# Side-chain swaps in a minibinder for a bacterial peptidyl-prolyl cis-trans isomerase

Target, a bacterial peptidyl-prolyl cis-trans isomerase: MPEPSIKNALEGNKTAAELPIGGGKAPEAGDVPQTGTFQVAFTTTAGPFTIEVDRSWAPIGAQRFHDLVASGFYNDAGFFRVLKDFMVQFGLPADPANIARWGVISDDPVVKSNKPSYVSFATAGPNSRTTQIFINYEDNANLDDQGFSPFGRVIEGMENVRRINGQYGQTPDQGQIRTQGNTYLKKNFQDLDYVVSATFVTEEAGGEEEAD

Starting binder: MSKSKSFVVITFEAEREDGSIYIVTIVYDPDQNHYEVTVRRKNKNYVSSDLAFRTASEVLSFIKRRKFKKVREL

Predicted complex (target, then binder):
Amino acid sequence: MPEPSIKNALEGNKTAAELPIGGGKAPEAGDVPQTGTFQVAFTTTAGPFTIEVDRSWAPIGAQRFHDLVASGFYNDAGFFRVLKDFMVQFGLPADPANIARWGVISDDPVVKSNKPSYVSFATAGPNSRTTQIFINYEDNANLDDQGFSPFGRVIEGMENVRRINGQYGQTPDQGQIRTQGNTYLKKNFQDLDYVVSATFVTEEAGGEEEAD
Amino acid sequence: MSKSKSFVVITFEAEREDGSIYIVTIVYDPDQNHYEVTVRRKNKNYVSSDLAFRTASEVLSFIKRRKFKKVREL
Repeated sequence: MPEPSIKNALEGNKTAAELPIGGGKAPEAGDVPQTGTFQVAFTTTAGPFTIEVDRSWAPIGAQRFHDLVASGFYNDAGFFRVLKDFMVQFGLPADPANIARWGVISDDPVVKSNKPSYVSFATAGPNSRTTQIFINYEDNANLDDQGFSPFGRVIEGMENVRRINGQYGQTPDQGQIRTQGNTYLKKNFQDLDYVVSATFVTEEAGGEEEAD
Repeated sequence: MSKSKSFVVITFEAEREDGSIYIVTIVYDPDQNHYEVTVRRKNKNYVSSDLAFRTASEVLSFIKRRKFKKVREL
């Protein structure tokens, strides 16, 4: 069947079939833990930082973030949008082949404000979170009413997050990153900062063993 | 960059029921045989994550489910 012209169909309200769901789809609200915390240590070219996730803040987003970290998705990812008076954004993969299995997830209610150091998913409108996340540099409470639900915060190394190179602002093109990954970034933005690795801290358990 | 033959299919302003205004850009990439949809807020800070879809029908389903009512083409 010929595909309809997008311009013509914007006058009509045709419903398209959903793509078949591939392996690794995001958990639904009924399938995710509602409480608990975990920590992820990021080693980056700007220095290390640690995100603590609280599932009770945003259980759907927290589980998606957990699954992305477990798969190595963020390893070598570039900090492609850095606005020092706003936030830093990353979470498009270094290898374009890694993005295809991560579909949209449903929104979490916003129960925490987007304060400095708080971490939320980027979106393309309601129920459109996939893989990209941002760390707030400033008090961005105006994002709360737009549905940006923090799932965690930086608990160590926020000074390193603030050192992430912002000289390129938002000039890297997300479409080019999606299709060409780090080939595009390294060719065109030679001083960009990158995640080196993102790993779970709880496997070390050092700090937890000293509690009480 | 020089390898991409992507072109803009349409950019439009869309209004949602609550009166919020979004700018929606749809790009087709013939090398990847897919569409890319970029969404941002008009005159507001927004943290956009582009989406990719294989077919025009999927793009249209996305637009409808997000209740983006086209106000004008840009």

Every structure and effect reported here was predicted by computation, not measured.

## Candidate 1: Ser48 to His and Ala52 to Tyr

I'd call these two binder swaps clear losers for predicted binding, far behind the starting design. In a binder loop, Ser48 had made backbone hydrogen bonds to the target's Gln89 and Gln174, and His48 kept only the first. Tyr52, on the fourth strand, packed against target Arg178, which alanine had only grazed, but the binder's Asp50 lost its backbone bond to that arginine. The added bulk may have unsettled the loop, and a few new contacts elsewhere did not compensate.

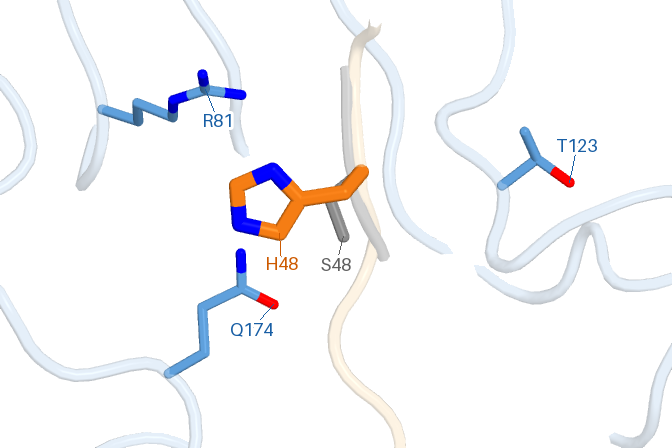
Ser48 to His near target Arg81, Thr123 and Gln174, with the old side chain gray, the new one orange and target residues blue. These views use one predicted model apiece and draw its polar contacts as dashes; only those that persist from model to model count as bonds in the text.

## Candidate 2: Ser57 to Pro

The predicted affinity class for Ser57 to Pro was essentially unaltered. In the binder's helix, serine had brushed the target's Pro4 and Ala16, and proline brushed Leu19 instead. Proline is often tolerated near the start of a helix, and there was little contact to lose. The starting design remained the running best.

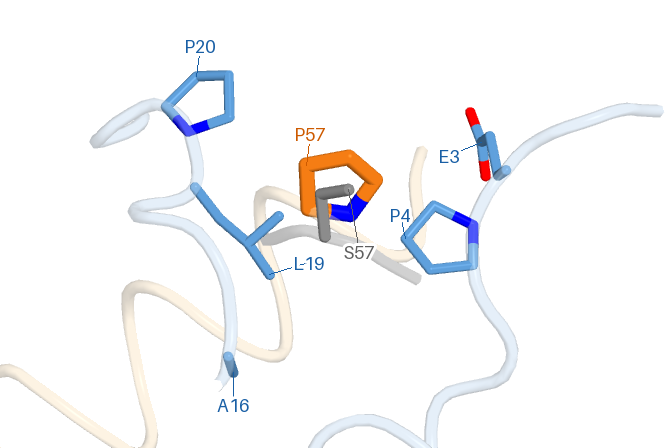
Ser57 to Pro, with target Pro4, Ala16 and Leu19.

## Candidate 3: Arg16 to Asp

Honestly, the Arg16 to Asp mutant looked like a long step backward in the predictions. Arg16, on the binder's first strand, had rested against target Pro126, and the variant could not be placed reliably on the target. Aspartate is shorter and oppositely charged, so either lost reach or altered electrostatics could have been responsible.

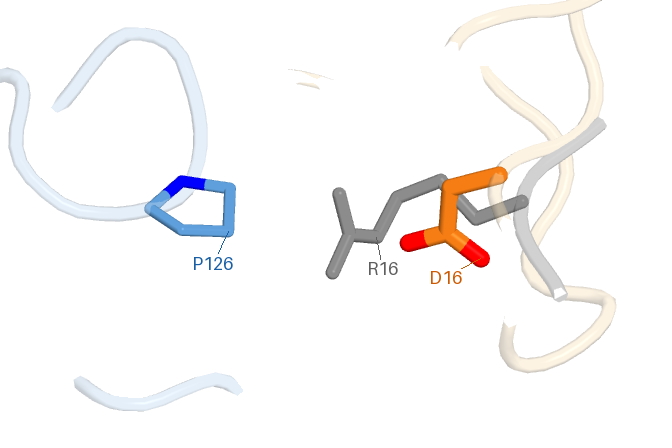
Arg16 to Asp beside target Pro126, overlaid on the earlier pose.

## Candidate 4: Ser49 to Gln

Our calculations indicated that Ser49 to Gln favored complex formation. Like serine, glutamine at this loop position packed against the target's Ala122, Thr123 and Gln132 and made a backbone-to-backbone hydrogen bond with Thr123. Its other hydrogen bond moved from target Gln132 to Thr130. The longer, neutral side chain probably reached a better partner without disturbing the backbone pairing. This became the running best.

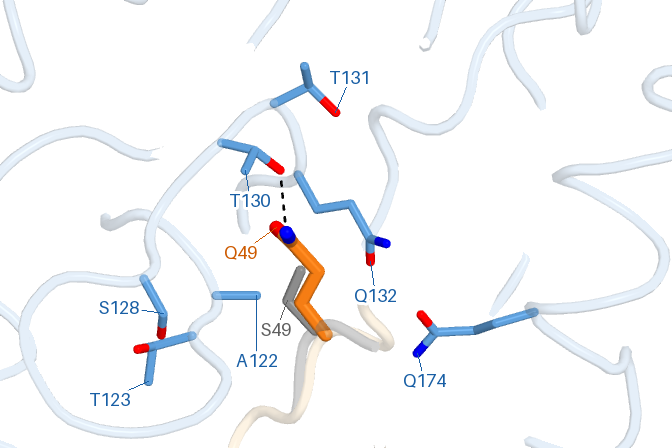
Ser49 to Gln, with target Ala122, Thr123, Thr130 and Gln132.

## Candidate 5: Gln49 to Glu and Phe62 to His

With Gln49 to Glu and Phe62 to His in the binder, the complex was predicted to be far less stable. No dependable binding arrangement emerged. Glutamate has glutamine's shape but carries a charge and cannot normally donate a side-chain hydrogen bond. Histidine put a more polar ring where the helix's Phe62 had lain against target Ala124 and Ser128. Either could have hurt, and both were dropped.

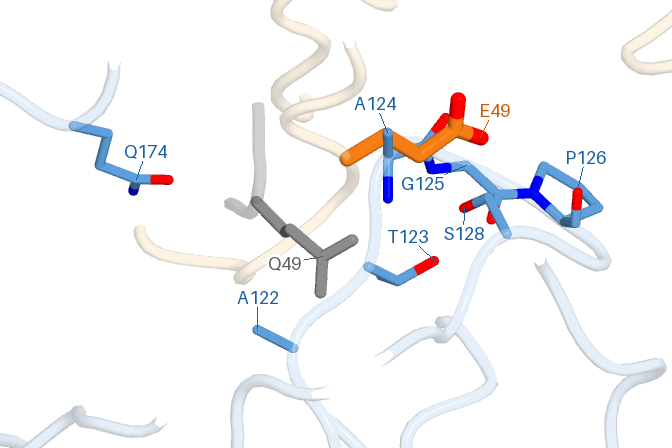
Gln49 to Glu near target Ala122, Thr123 and Ser128, overlaid on the earlier pose.

## Candidate 6: Val39 to Ile and Tyr46 to Glu

I'd call Val39 to Ile with Tyr46 to Glu a heavy loser for predicted binding. The variant's position on the target was uncertain. Val39, on the third strand, had touched target Ala124, while the loop's Tyr46 had packed against target Thr123 and Phe148 and hydrogen-bonded to the Gly125 backbone. Replacing an aromatic ring with a charge was the more drastic swap, though the pair could not be separated.

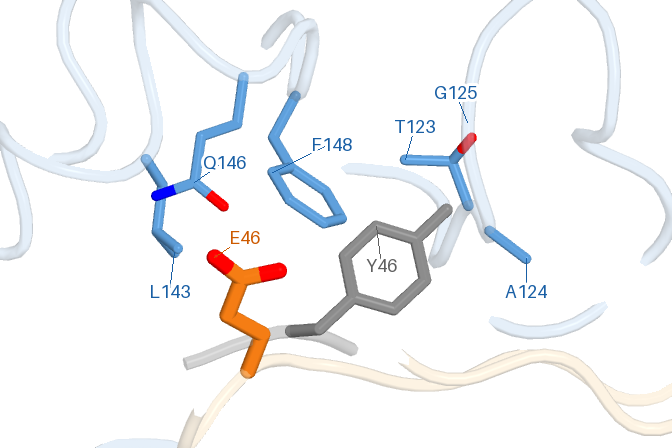
Tyr46 to Glu, with target Thr123, Gly125 and Phe148.

## Candidate 7: Tyr35 to Glu and Lys64 to Arg

For Tyr35 to Glu with Lys64 to Arg, the computed affinity class was severely compromised. The binder had no well-defined placement. Tyr35, on the third strand, had covered target Ile6, a hydrophobic side chain poorly suited to glutamate. Lys64, in the helix, had no consistent target partner, which made the tyrosine swap the likelier cause, without proving it.

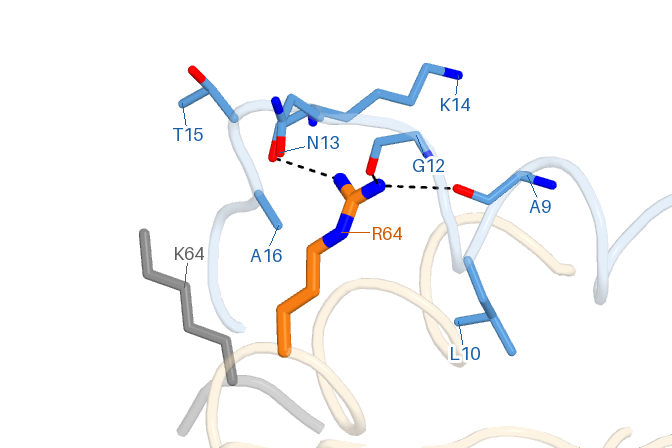
Lys64 to Arg, with target Ala9, Leu10, Lys14 and Thr15.

## Candidate 8: Lys3 to Arg and Lys44 to Arg

Honestly, the Lys3 to Arg and Lys44 to Arg mutant looked like an improvement in the predictions. Of these two loop lysines, Lys3 had made no lasting contact and Lys44 had only skimmed target Gln146. Arg3 formed a salt bridge with target Asp173 and packed against Gln176. Arg44 formed one with target Asp145, hydrogen-bonded to the Asn142 backbone and packed against Gln146.

Arginine keeps lysine's charge but spreads it over a flat group with several hydrogen-bond donors, which plausibly suited these acidic sites. Both swaps joined Gln49 in the running best.

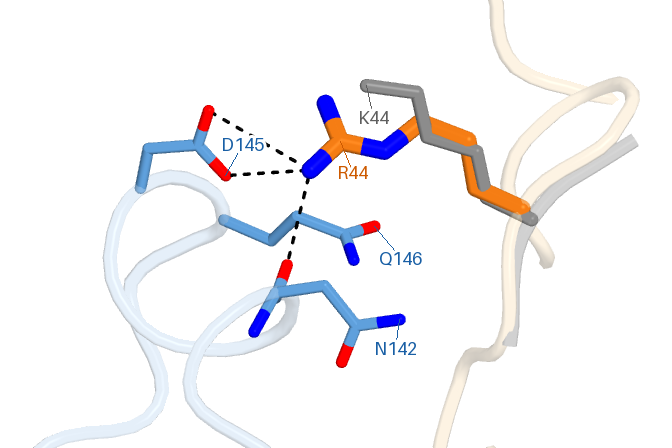
Lys44 to Arg, with target Asn142, Asp145 and Gln146.

## Candidate 9: Ser48 to Val and Ser57 to Arg

Our calculations indicated that Ser48 to Val with Ser57 to Arg strongly disfavored complex formation. They gave no trustworthy structure for the complex. Ser57 had no regular target contact, whereas Ser48 supplied backbone bonds to target Gln89 and Gln174. Branched valine might have distorted that backbone. Both replacements of Ser48 had now fared badly, but each came with a second swap.

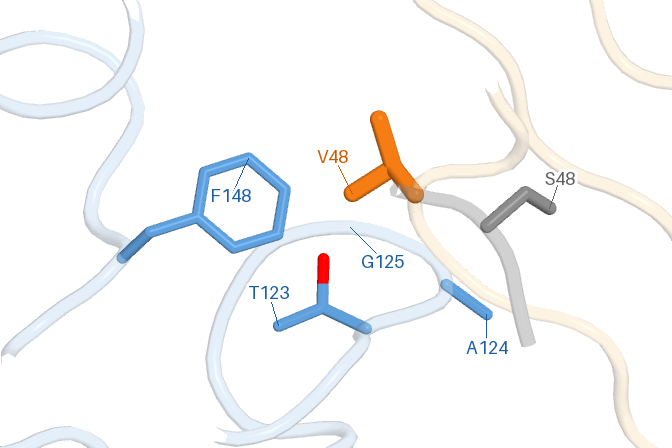
Ser48 to Val near target Thr123, Ala124 and Gly125, overlaid on the earlier pose.

## Candidate 10: Arg3 to Lys and Asn45 to Gln

Given Arg3 to Lys and Asn45 to Gln, the modelled complex was about as stable as before. Restoring lysine removed the contacts with target Asp173 and Gln176. In the loop, Gln45 kept asparagine's packing on target Phe86 and backbone bond to Gln146, and added a hydrogen bond to Asn142. The loss and gain may have cancelled, or neither mattered much. The running best kept Arg3 and Asn45.

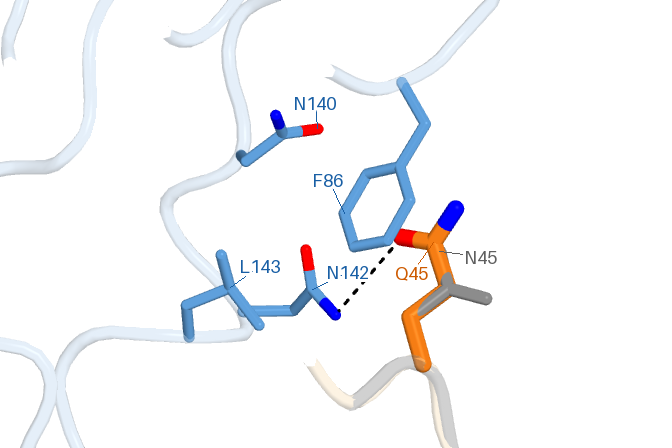
Asn45 to Gln, with target Phe86, Asn142 and Leu143.

## Candidate 11: Asp50 to Glu and Phe62 to Trp

I'd call Asp50 to Glu with Phe62 to Trp a loser for predicted binding, by a wide margin. The binder could not be positioned with any certainty. Asp50, in the loop, had bonded through its backbone to target Gln174 and Arg178, and Phe62 had met target Ala124 and Ser128. Both swaps preserved chemical character but added size, so crowding at either site was possible.

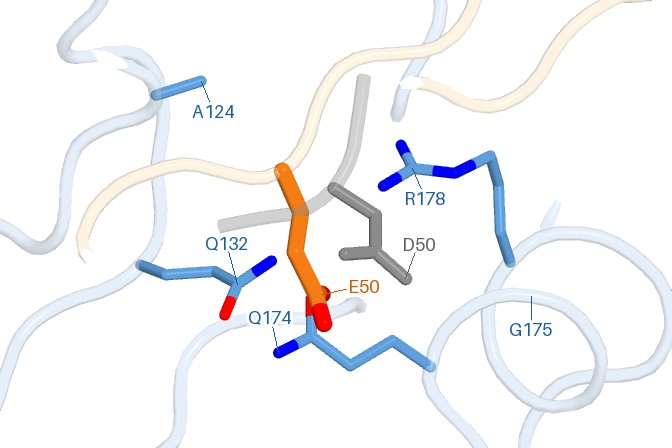
Asp50 to Glu near target Gln174, Gly175 and Arg178, overlaid on the earlier pose.

## Candidate 12: Val47 to Pro

The predicted affinity class for Val47 to Pro was compromised. Valine had reached from the loop into a largely hydrophobic pocket formed by the target's Phe86, Met87, Gln89, Ala122, Phe134 and Phe148. Proline kept the three phenylalanines and the backbone bond to target Thr123 and picked up Leu143, but lost Met87, Gln89 and Ala122. Its ring apparently filled the pocket less well, so valine stayed.

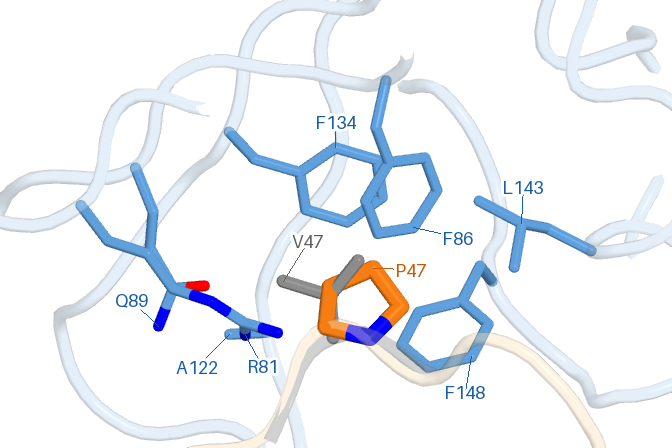
Val47 to Pro among target Phe86, Gln89, Ala122, Phe134, Leu143 and Phe148.

## Candidate 13: Tyr46 to Thr and Ala56 to Phe

Honestly, the Tyr46 to Thr and Ala56 to Phe mutant looked like a major predicted setback. Its placement was unreliable. Threonine retained a hydroxyl but probably lacked the length to reproduce tyrosine's bonds to target Thr123 and Gly125 and its packing on Phe148. Phenylalanine also put a large ring where the helix's small Ala56 had met target Ile6, so the blame could not be assigned.

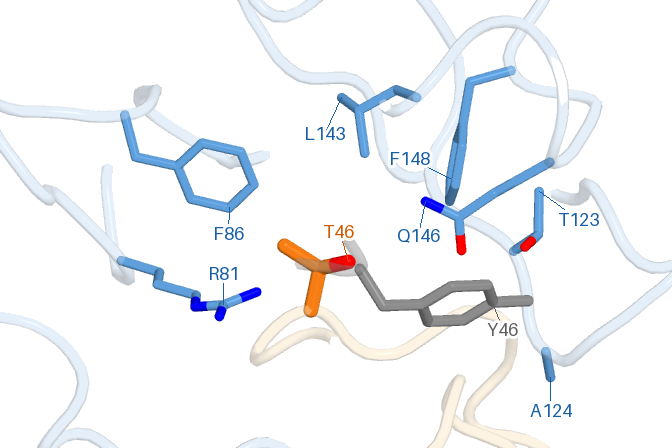
Tyr46 to Thr near target Thr123, Ala124 and Phe148, overlaid on the earlier pose.

## Candidate 14: Glu36 to Ser and Glu73 to Leu

Our calculations indicated that Glu36 to Ser with Glu73 to Leu greatly disfavored complex formation. Position 36, on the third strand, touched the target only marginally before and after. On the fifth strand, Leu73 could not replace glutamate's salt bridge to target Lys7. The binder shifted, its Arg3 lost target Asp173, and its Val9 lost target Glu3 and Ile6. The Lys7 bridge may have helped hold the binder in register.

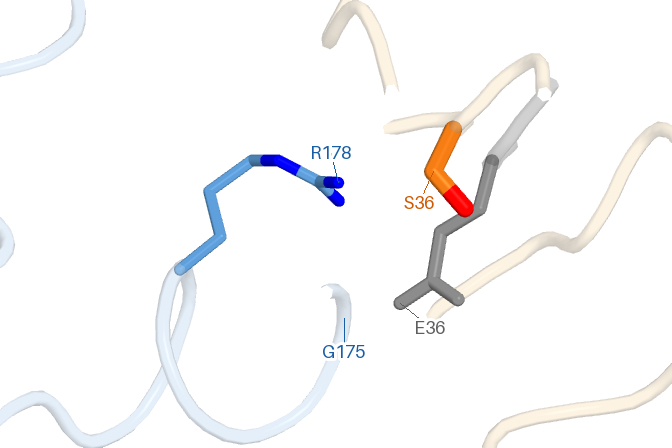
Glu36 to Ser, with target Gly175 and Arg178.

## Candidate 15: Phe12 to Met and Val39 to Ile

Once the binder carried Phe12 to Met and Val39 to Ile, the complex was expected to be much less stable. Yet Met12, on the first strand, still packed against target Leu10, and Ile39 still met target Ala124. Elsewhere, binder Phe62 lost target Ser128 and binder Val59 gained target Ile6. These small differences did not explain so large a drop.

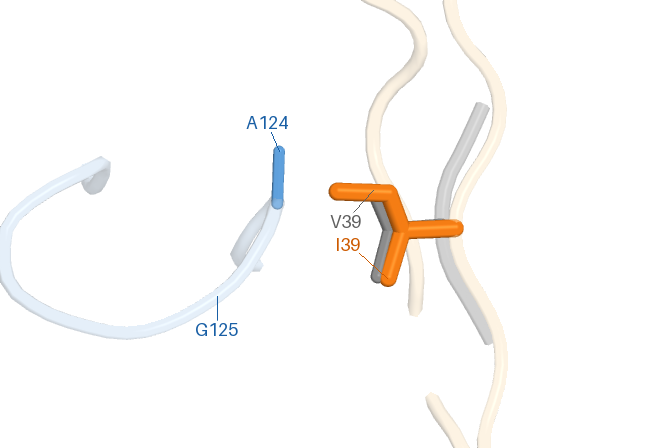
Val39 to Ile, with target Ala124 and Gly125.

## Candidate 16: Ala56 to Met

I'd call Ala56 to Met neutral for predicted binding. Methionine did not maintain alanine's contact with target Ile6. The binder's Val9 also lost target Glu3, and its Ile10 lost target Lys7 and Leu10. This edge of the interface seemed to tolerate some loosening, but the longer side chain brought no benefit and was not kept.

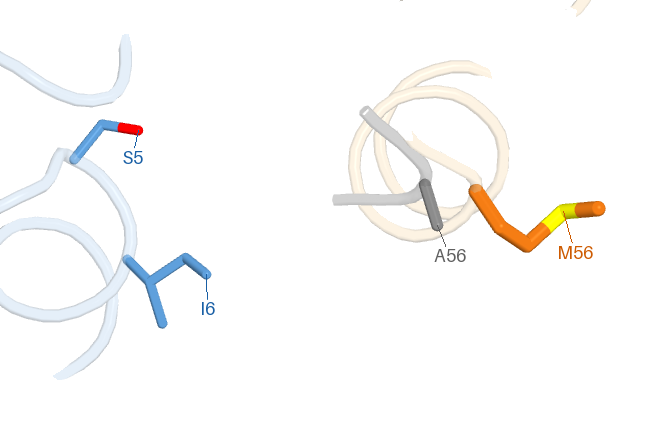
Ala56 to Met, with target Ser5 and Ile6.

## Candidate 17: Glu36 to Gln and Leu60 to Pro

For Glu36 to Gln with Leu60 to Pro, the modelled affinity class was badly compromised. No convincing complex was obtained. Glu36 had merely grazed target Gly175, but Leu60 had packed against target Ile6, Ala9 and Leu10. Proline offers less hydrophobic surface and tends to disrupt a helix from within, making it the stronger suspect, although both variants lacking Glu36 did poorly.

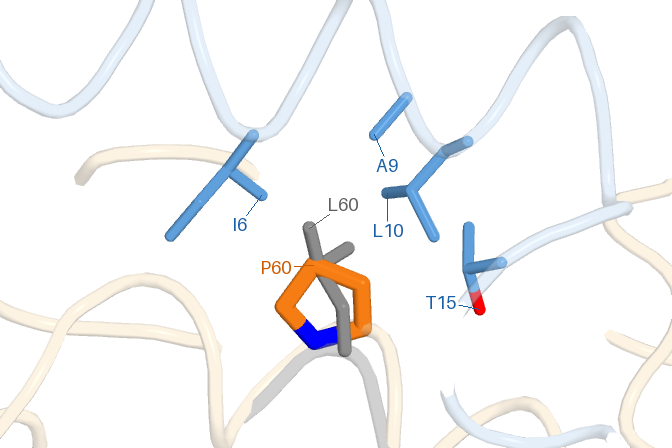
Leu60 to Pro near target Ile6, Ala9 and Leu10, overlaid on the earlier pose.

## Candidate 18: Asp50 to Val and Arg65 to Glu

Honestly, the Asp50 to Val and Arg65 to Glu mutant looked like a step forward in the predictions. Val50 kept the backbone bonds to target Gln174 and Arg178 and the packing on Gln174, and added packing on Arg178. Those bonds needed no acidic side chain, and valine could lie against arginine's hydrocarbon stem.

In the helix, Glu65 gave up arginine's contact with target Ile21, and the salt bridge from binder Arg3 to target Asp173 also disappeared. Neither swap was tested alone, and both entered the running best.

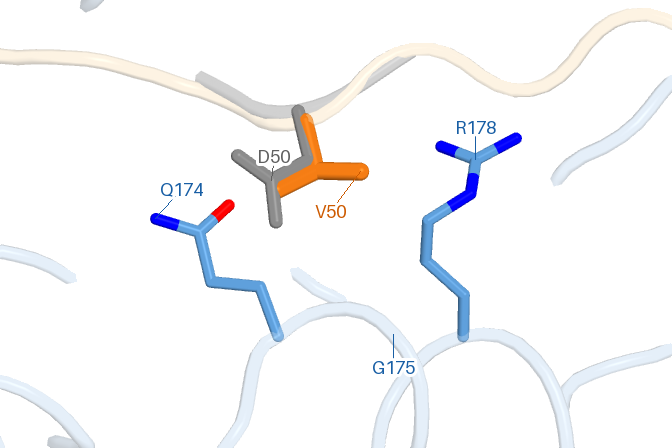
Asp50 to Val, with target Gln174, Gly175 and Arg178.

## The resulting design

The best design overall combined Lys3 to Arg, Lys44 to Arg, Ser49 to Gln, Asp50 to Val and Arg65 to Glu. It was predicted to bind far better than the starting design, with a confidently modelled interface.

Final binder: MSRSKSFVVITFEAEREDGSIYIVTIVYDPDQNHYEVTVRRKNRNYVSQVLAFRTASEVLSFIKERKFKKVREL

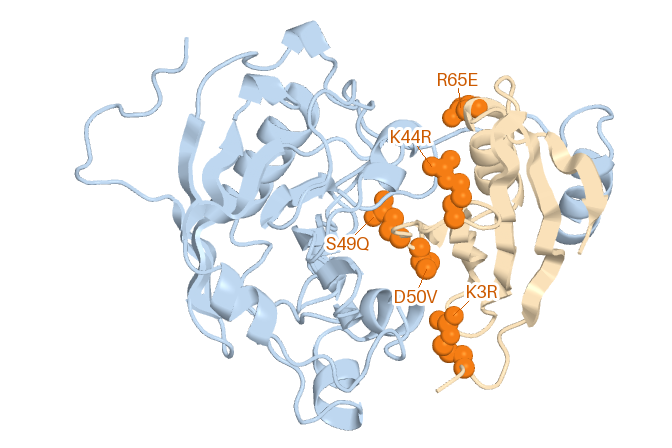
The final complex, with the target pale blue, the binder pale orange and side chains that differ from the start as orange spheres.

## What this target wants from a binder

The predictions favored an interface centered on the binder's loop from 44 to 50. They preferred branched, hydrophobic valine at 47 for the target's phenylalanine-lined pocket, and long, neutral glutamine at 49 to reach target Thr130 and the Ser128 backbone. Paired swaps, which gave less certain evidence, supported arginine at 44 for target Asp145, aromatic tyrosine at 46, small serine at 48 and valine at 50 against target Arg178. The loop's backbone bonds to target Gln89, Thr123, Gln146, Gln174 and Arg178 all persisted in the best design.

Around that loop, the predictions favored keeping binder Arg16 against target Pro126, and Val39 and Phe62 against target Ala124. A second patch matched the binder's hydrophobic Phe12, Tyr35 and Leu60 to target Ile6 and Leu10, with binder Glu73 bridging to target Lys7.

The clearest swaps to avoid, each predicted to weaken binding on its own, were aspartate at 16 and proline at 47. The predictions also disfavored, always alongside another swap, glutamate at 35, 46 or 49, bulkier residues at 39 or 48, a different ring at 62, proline at 60 and loss of the acid at 73.